# Designing a minibinder against a Streptomyces STAS domain-containing protein

The target is a STAS domain-containing protein from an unclassified Streptomyces.

Target sequence: MASPSSSYGDQAPDRHGSGPACDSRLAVTVTTGESGRSRVVVVGEIDLEEAPAFRVALDSALGAATGLDLDLTRVSFCDCSCLRVLMEIHFAALASGRTVAVSAASRCVWRLLDLTGTGEMLTAAGSGPLAGAGEGGL

Starting binder: RRRRRAMSLEEQLRDLYEWAVSREPRIRPAAPTGQPPPEIREILRVLRRIKRVIIRELAAAAAQ

Predicted complex (target, then binder):
Amino acid sequence: MASPSSSYGDQAPDRHGSGPACDSRLAVTVTTGESGRSRVVVVGEIDLEEAPAFRVALDSALGAATGLDLDLTRVSFCDCSCLRVLMEIHFAALASGRTVAVSAASRCVWRLLDLTGTGEMLTAAGSGPLAGAGEGGL
Amino acid sequence: RRRRRAMSLEEQLRDLYEWAVSREPRIRPAAPTGQPPPEIREILRVLRRIKRVIIRELAAAAAQ
Repeated sequence: MASPSSSYGDQAPDRHGSGPACDSRLAVTVTTGESGRSRVVVVGEIDLEEAPAFRVALDSALGAATGLDLDLTRVSFCDCSCLRVLMEIHFAALASGRTVAVSAASRCVWRLLDLTGTGEMLTAAGSGPLAGAGEGGL
Repeated sequence: RRRRRAMSLEEQLRDLYEWAVSREPRIRPAAPTGQPPPEIREILRVLRRIKRVIIRELAAAAAQ
């Protein structure tokens, strides 16, 4: 166990947390649009602890829709565990003839996508030539 | 505002690289005699790209 939850100094007052409210650091809201695509709004932080819940939420939303448009503008922290979930969801959509696109993203999300070279794939609405909105590339 | 253990960018990239390496063999057909399906080819292409980009970024970070 190498990651104590209160690991650092006492520089700032801790929040007055008395319970395990860790799952409240991530909120995912799914709204199905008239096109059959669902809009997925993600709020909060996604790290190794939150990634499984994020994945479950995205898997569920994808199964209920023809595609997903992910609004990640309110994601305040993400790391590569978040990116891994995004990649897995994209792969699942490809395998099922659906589409997943990141329609908007916060700076921290964009930085990670750009650094890893995954931004073009993840933001190419529909990710394929059959997206109906235009080209699958630039 | 307290965080649980945060991984450095370098640790995160290394973890993603290991994921991509481990993921790639599990999506290949066991004994393909021709081209994989288009969906699989795209997944493999992306995994290889991620690995290449990560190695480049880790090398750049090490040179600093």

Every structure and every effect on binding described here comes from computation, not from experiment.

## 1. Variant R49Y

Binder R49, in helix 2, forms a salt bridge with target E120 and a hydrogen bond to the G117 backbone. Does R49Y improve predicted binding?

Prediction: No, it makes binding worse. The variant has no reliable pose, but tyrosine lacks the charge for that salt bridge, a plausible cost.

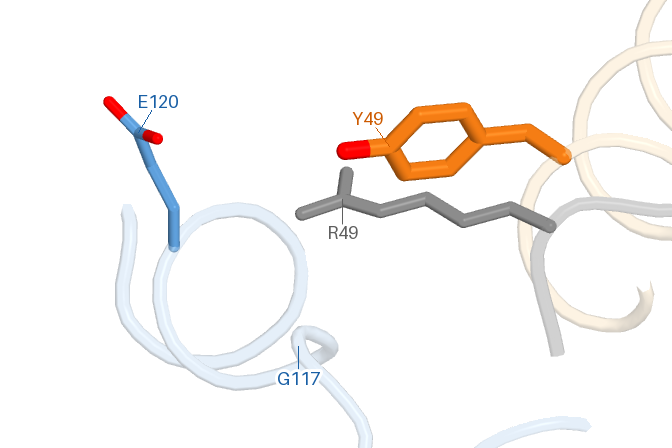
R49Y near target G117 and E120, with the old side chain gray, the new one orange and target residues blue. These views use one predicted model apiece and draw its polar contacts as dashes; the text follows the consensus of the predictions, so the two can differ.

## 2. Variant Q12W, D15E

In binder helix 1, Q12 packs against target C80 and hydrogen-bonds to its backbone, while D15 pairs with target R84. Would you expect Q12W with D15E to loosen the binder's hold?

Prediction: Yes, it loosens, and the pose is uncertain. Glutamate keeps the charge, so bulky tryptophan is the likelier culprit, though neither mutation is tested alone.

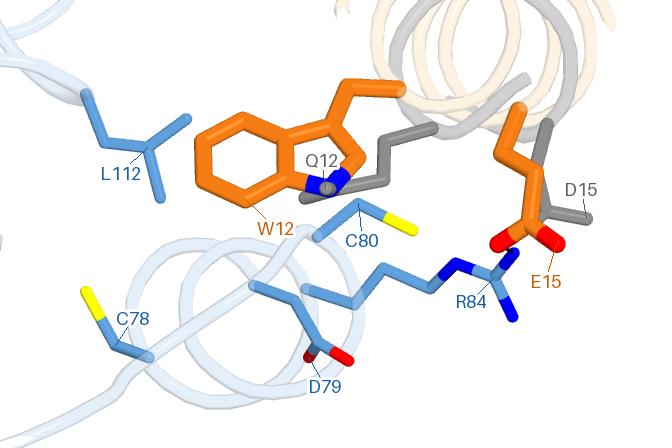
Q12W and D15E near target D79, C80 and R84.

## 3. Variant E57Q

Binder E57, late in helix 2, rests against target L115. Does E57Q weaken or strengthen the modelled grip?

Prediction: It strengthens it, and this variant becomes the running best. Q57 keeps the packing and adds a hydrogen bond to the target's L115 backbone. The likely reason is that an amide can donate a hydrogen to a backbone carbonyl, which charged glutamate cannot.

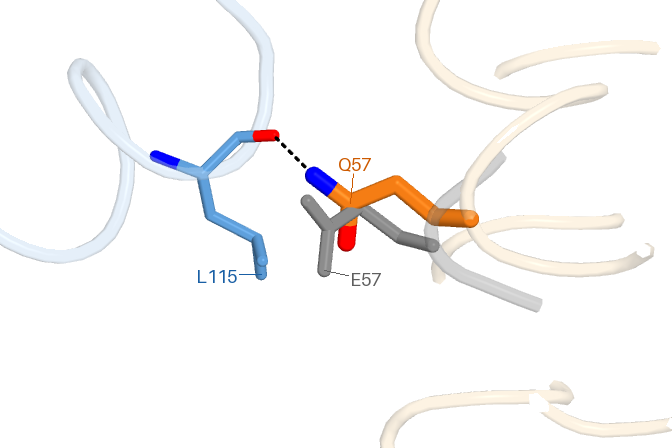
E57Q beside target L115.

## 4. Variant W19Y, V53H

Binder W19, in helix 1, lies across target R84, M87, E88 and F91 and hydrogen-bonds to E88. V53, in helix 2, touches target T116. Would the W19Y, V53H variant outcompete the running best?

Prediction: No, it would plausibly lose. Its placement is unclear. Tyrosine may cover less of the patch than tryptophan does, but histidine could also contribute.

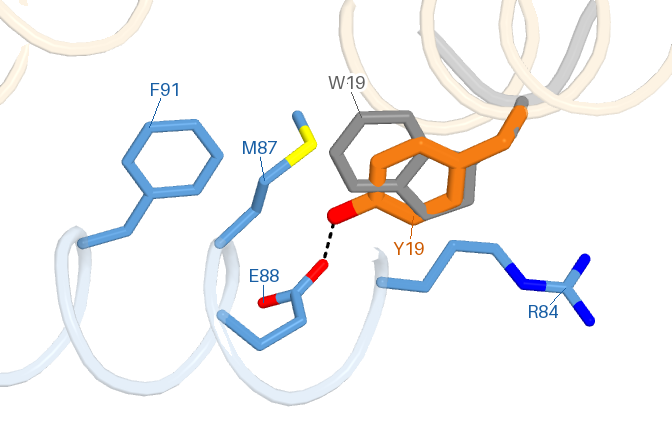
W19Y near target R84, M87, E88 and F91.

## 5. Variant R3K, L13R, R49N

Binder R3, in the opening loop, now has no lasting contact. L13, in helix 1, grazes target T116, and R49 bonds to the target's G117 backbone. Does combining R3K, L13R and R49N improve predicted binding?

Prediction: No, it makes binding far worse, with no dependable pose. Arginine at 13 may bring charge into a largely nonpolar area, and asparagine may fall short of G117.

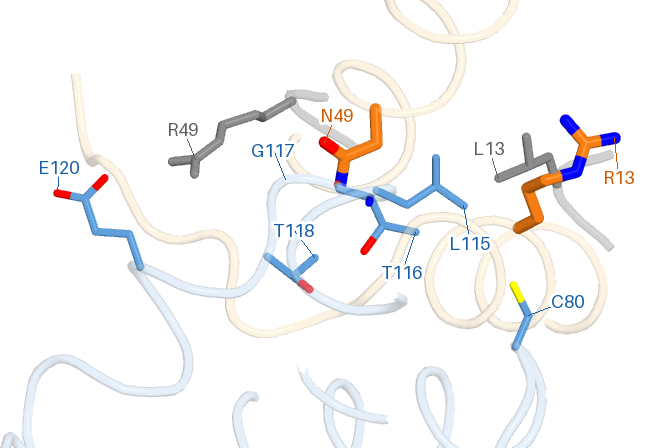
R49N and L13R, laid onto the earlier design's pose, near target L115, T116, G117 and E120.

## 6. Variant L13F, L16Y, V46M

Binder L13 skims target T116, and its helix neighbour L16 nestles against target C80, L83, R84 and T116. In helix 2, V46 meets target F91 and M121. Would you expect L13F, L16Y and V46M to loosen the hold?

Prediction: Yes, it loosens greatly. No clear binding arrangement emerges. All three replacements are larger, so crowding of a snug interface is a reasonable guess.

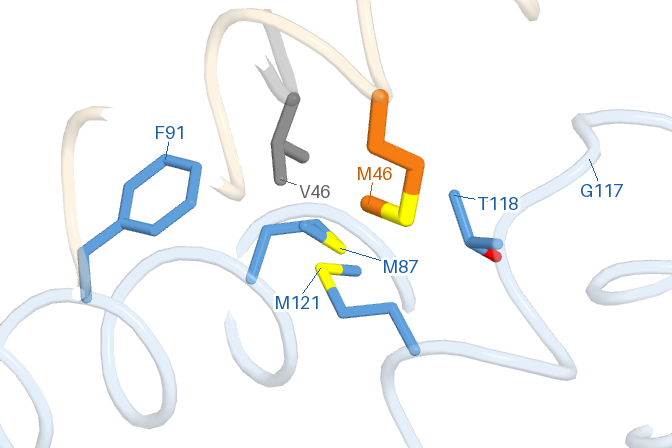
V46M, laid onto the earlier design's pose, near target M87, F91 and M121.

## 7. Variant R3L, E39D

Binder R3 has no stable partner, and E39, early in helix 2, leans on target L94. Do R3L and E39D weaken or strengthen the modelled grip?

Prediction: They weaken it sharply, leaving the pose unresolved. Aspartate offers less nonpolar chain to lay against leucine, but these modest contacts do not explain so large a loss.

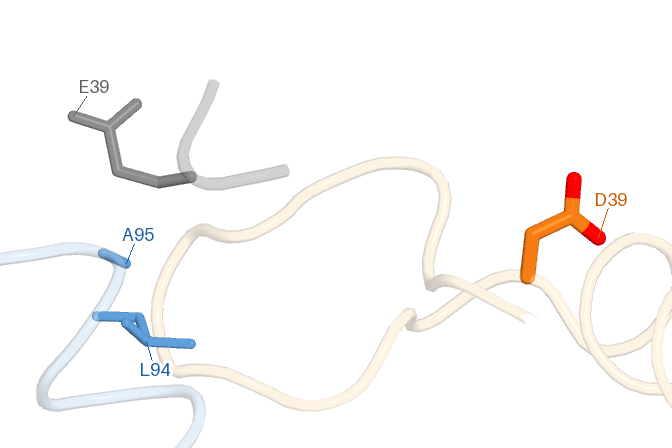
E39D, laid onto the earlier design's pose, near target L94 and A95.

## 8. Variant L13R, R26K, L47F

In binder helix 1, L13 only brushes target T116, and R26 makes no consistent contact. L47, in helix 2, presses on target F91. Would the L13R, R26K, L47F variant outcompete the running best?

Prediction: No, it would plausibly lose by a wide margin, and it cannot be placed reliably. L13R recurs from variant 5, again in company, and phenylalanine may crowd F91. Either could be responsible.

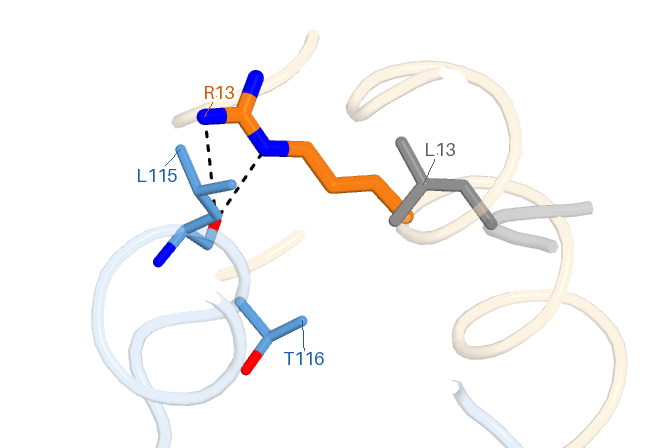
L13R near target L115 and T116.

## 9. Variant L47A

Binder L47 packs against the ring of target F91. Does L47A improve predicted binding?

Prediction: No, it makes binding far worse. No trustworthy pose remains, but this single mutation shows that the position matters. Alanine probably leaves a gap beside F91, and may also remove support between the binder's helices.

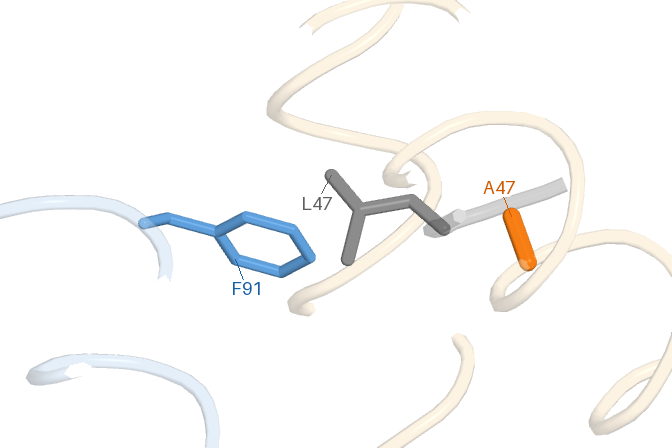
L47A beside target F91.

## 10. Variant K51R

Binder K51, in helix 2, makes no sustained contact with the target. Would you expect K51R to loosen the hold?

Prediction: Yes, it loosens. R51 keeps the positive charge and likewise finds no partner, so the contacts offer no explanation.

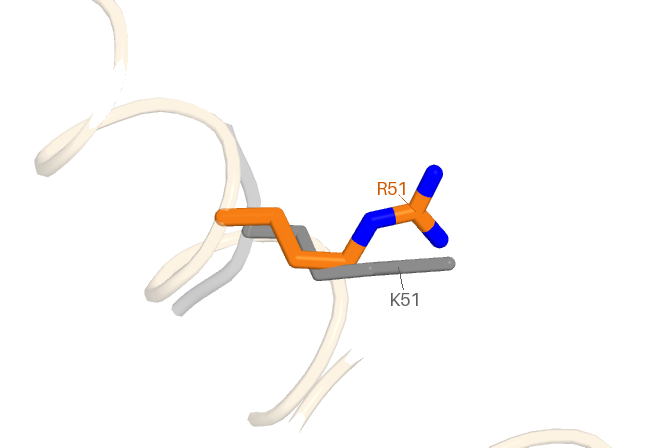
K51R, with no target residue close enough to be drawn.

## 11. Variant Q57L

Binder Q57 both packs on target L115 and hydrogen-bonds to its backbone. Does Q57L weaken or strengthen the modelled grip?

Prediction: It weakens it, and the pose becomes doubtful. A leucine side chain cannot form hydrogen bonds, which suggests that the backbone link matters more here than extra nonpolar surface.

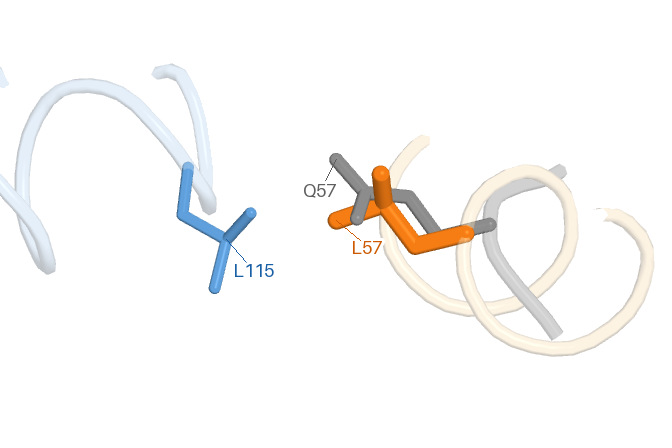
Q57L beside target L115.

## 12. Variant R23A, R26E

Binder R23, in helix 1, packs against target E88 and forms a salt bridge with it, while R26 has no regular partner. Would the R23A, R26E variant outcompete the running best?

Prediction: No, it would plausibly lose. Neither new residue engages the target. Binder R1 gains a salt bridge with target E45, and binder I27 reaches target F91, but these apparently fail to make up for leaving E88 without its partner at 23.

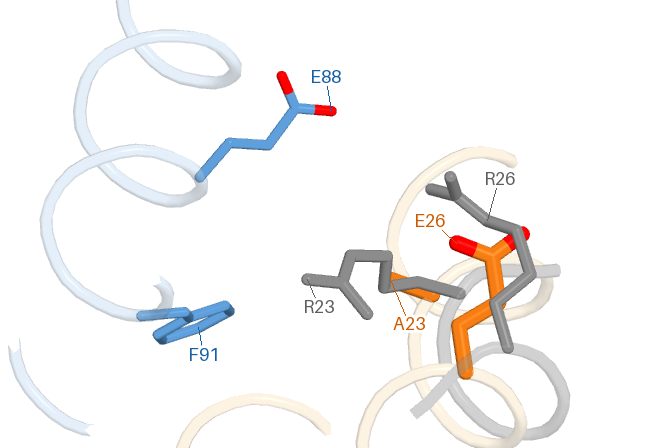
R23A and R26E near target E88 and F91.

## 13. Variant V53R, Q57S

Binder V53 touches target T116, and Q57, a turn further along, packs on target L115 and bonds to its backbone. Does V53R with Q57S improve predicted binding?

Prediction: Yes, and both mutations carry forward. R53 lies along target T116 and G117 and hydrogen-bonds to the D114 backbone. S57 keeps the L115 bond without the packing. Elsewhere, binder R23 gains target F91, while binder E39 leaves target L94. The pair probably benefits from holding more of the target's exposed backbone.

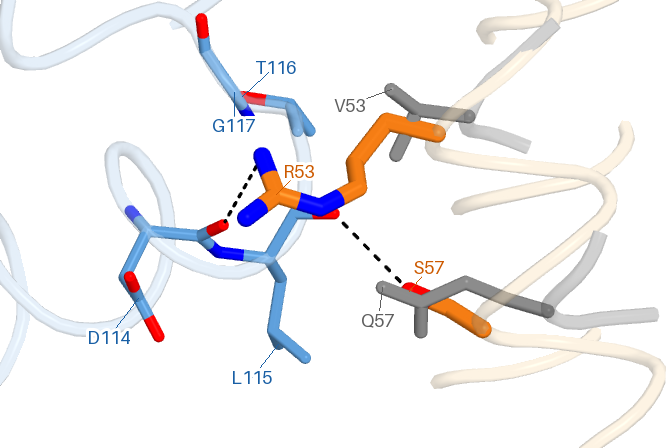
V53R and Q57S near target D114, L115, T116 and G117.

## 14. Variant R53Y, S57T

Binder R53 and S57 bond to the backbone of target D114 and L115, respectively, and R53 also covers T116 and G117. Would you expect R53Y with S57T to loosen the hold?

Prediction: Yes, it loosens severely, with no convincing pose. A rigid ring may not follow arginine's path, and threonine's extra methyl could disturb the hydroxyl's position. Their effects cannot be separated.

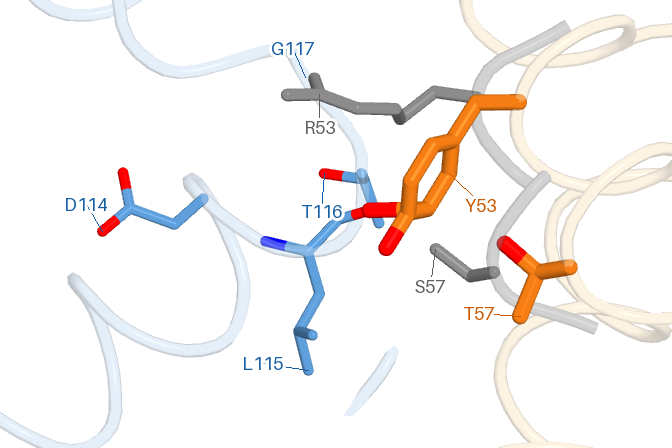
R53Y and S57T near target D114, L115, T116 and G117.

## 15. Variant D15Y, R23Y

Binder D15 forms a salt bridge with target R84. R23 forms one with target E88 and packs on E88 and F91. Do D15Y and R23Y weaken or strengthen the modelled grip?

Prediction: They strengthen it, giving a new running best. Y15 spreads over target L48, C80, S81 and R84 and hydrogen-bonds to R84, while Y23 still packs on E88 and F91. Binder M7 gains target D79, binder E39 regains target L94, and binder R26 comes near the like-charged target R84. Broader packing seems to outweigh the lost salt bridges, though neither tyrosine is tested alone.

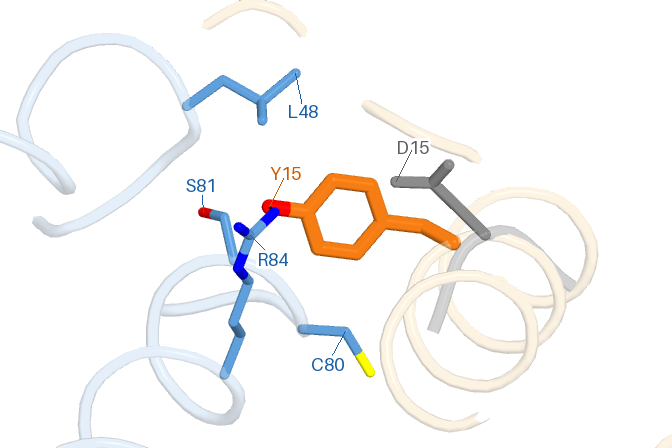
D15Y near target L48, C80, S81 and R84.

## 16. Variant Q12K, L16S, W19L

Along binder helix 1, Q12 contacts target D79 and C80, L16 contacts C80, L83, R84 and T116, and W19 spans R84, M87, E88 and F91. Would the Q12K, L16S, W19L variant outcompete the running best?

Prediction: No, it would plausibly lose heavily. Its position on the target is undetermined. Shrinking L16 and W19 likely hollows out the central packing, and the hydrogen bonds from Q12 and W19 may go too.

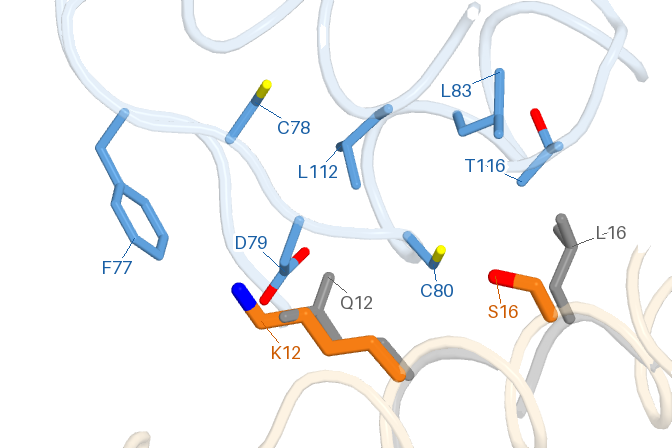
Q12K and L16S, laid onto the earlier design's pose, near target D79, C80, L83 and T116.

## 17. Variant P29R, P38E, E39V

Binder P29, ending helix 1, and P38, starting helix 2, have no persistent target contacts. E39 touches target L94 and A95. Does combining P29R, P38E and E39V improve predicted binding?

Prediction: Yes, and all three join the running best. V39 packs on target L94, while R29 and E38 find no partners, and binder E42 and I43 lose touch with L94. Valine may suit that nonpolar spot, or removing prolines may help the helices. The contacts alone do not explain the gain.

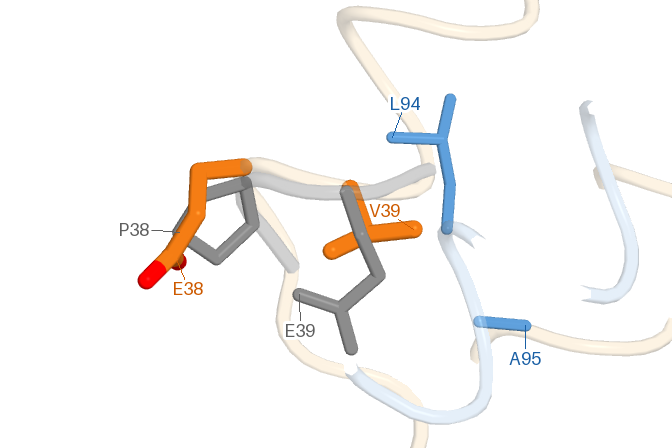
E39V and P38E near target L94 and A95.

## 18. Variant L13I, R53D

Binder L13 lightly touches target T116, while R53 lies on T116 and G117 and bonds to the D114 backbone. Would you expect L13I with R53D to loosen the hold?

Prediction: Yes, it loosens greatly. I13 loses contact, D53 only grazes T116 and G117, and binder L16 leaves target R84. Binder R4 gains target F77, and binder R49 bonds to the G117 backbone again, without rescuing the variant. Short, negative aspartate probably cannot replace arginine as a hydrogen-bond donor, although L13I may share the blame.

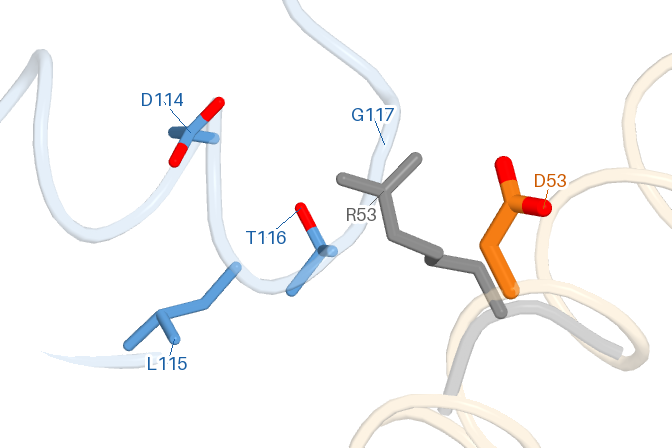
R53D near target D114, L115, T116 and G117.

## The final design

The best design overall is variant 17, which carries D15Y, R23Y, P29R, P38E, E39V, V53R and E57S (by way of glutamine). It is predicted to bind far better than the starting binder, and its modelled interface is confident.

Final binder: RRRRRAMSLEEQLRYLYEWAVSYEPRIRRAAPTGQPPEVIREILRVLRRIKRRIIRSLAAAAAQ

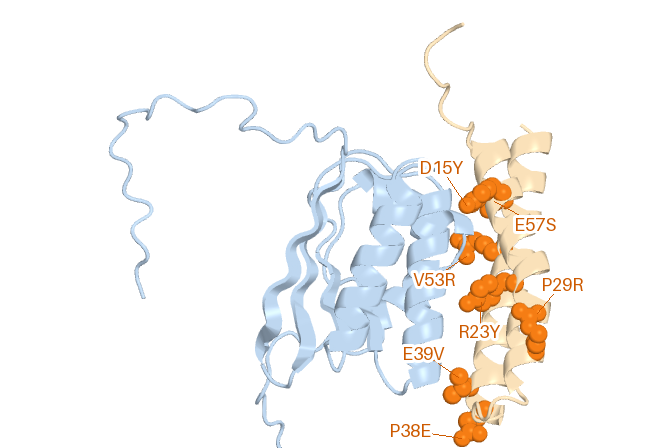
The final complex, with the target pale blue, the binder pale orange and side chains that differ from the start as orange spheres.

## What this target wants from a binder

The predictions favor a close-fitting nonpolar core. Binder L16 and W19 cover the target helix from C80 to F91, while I43, V46, L47 and I50 gather around target M87, F91, T118 and M121. The evidence is most direct for leucine at 47.

Around that core, they favor tyrosines at binder positions 15 and 23, against target R84 and E88, and tentatively valine at 39, against target L94. They also favor polar side chains that bond to the target's backbone: Q12 to C80, R53 to D114, and serine or glutamine at 57 to L115.

The predictions argue against alanine at binder position 47, leucine at 57, tyrosine at 49 and arginine at 51. Less certainly, since these mutations come in groups, they disfavor resizing the core residues, replacing L13, and putting aspartate or a ring at 53.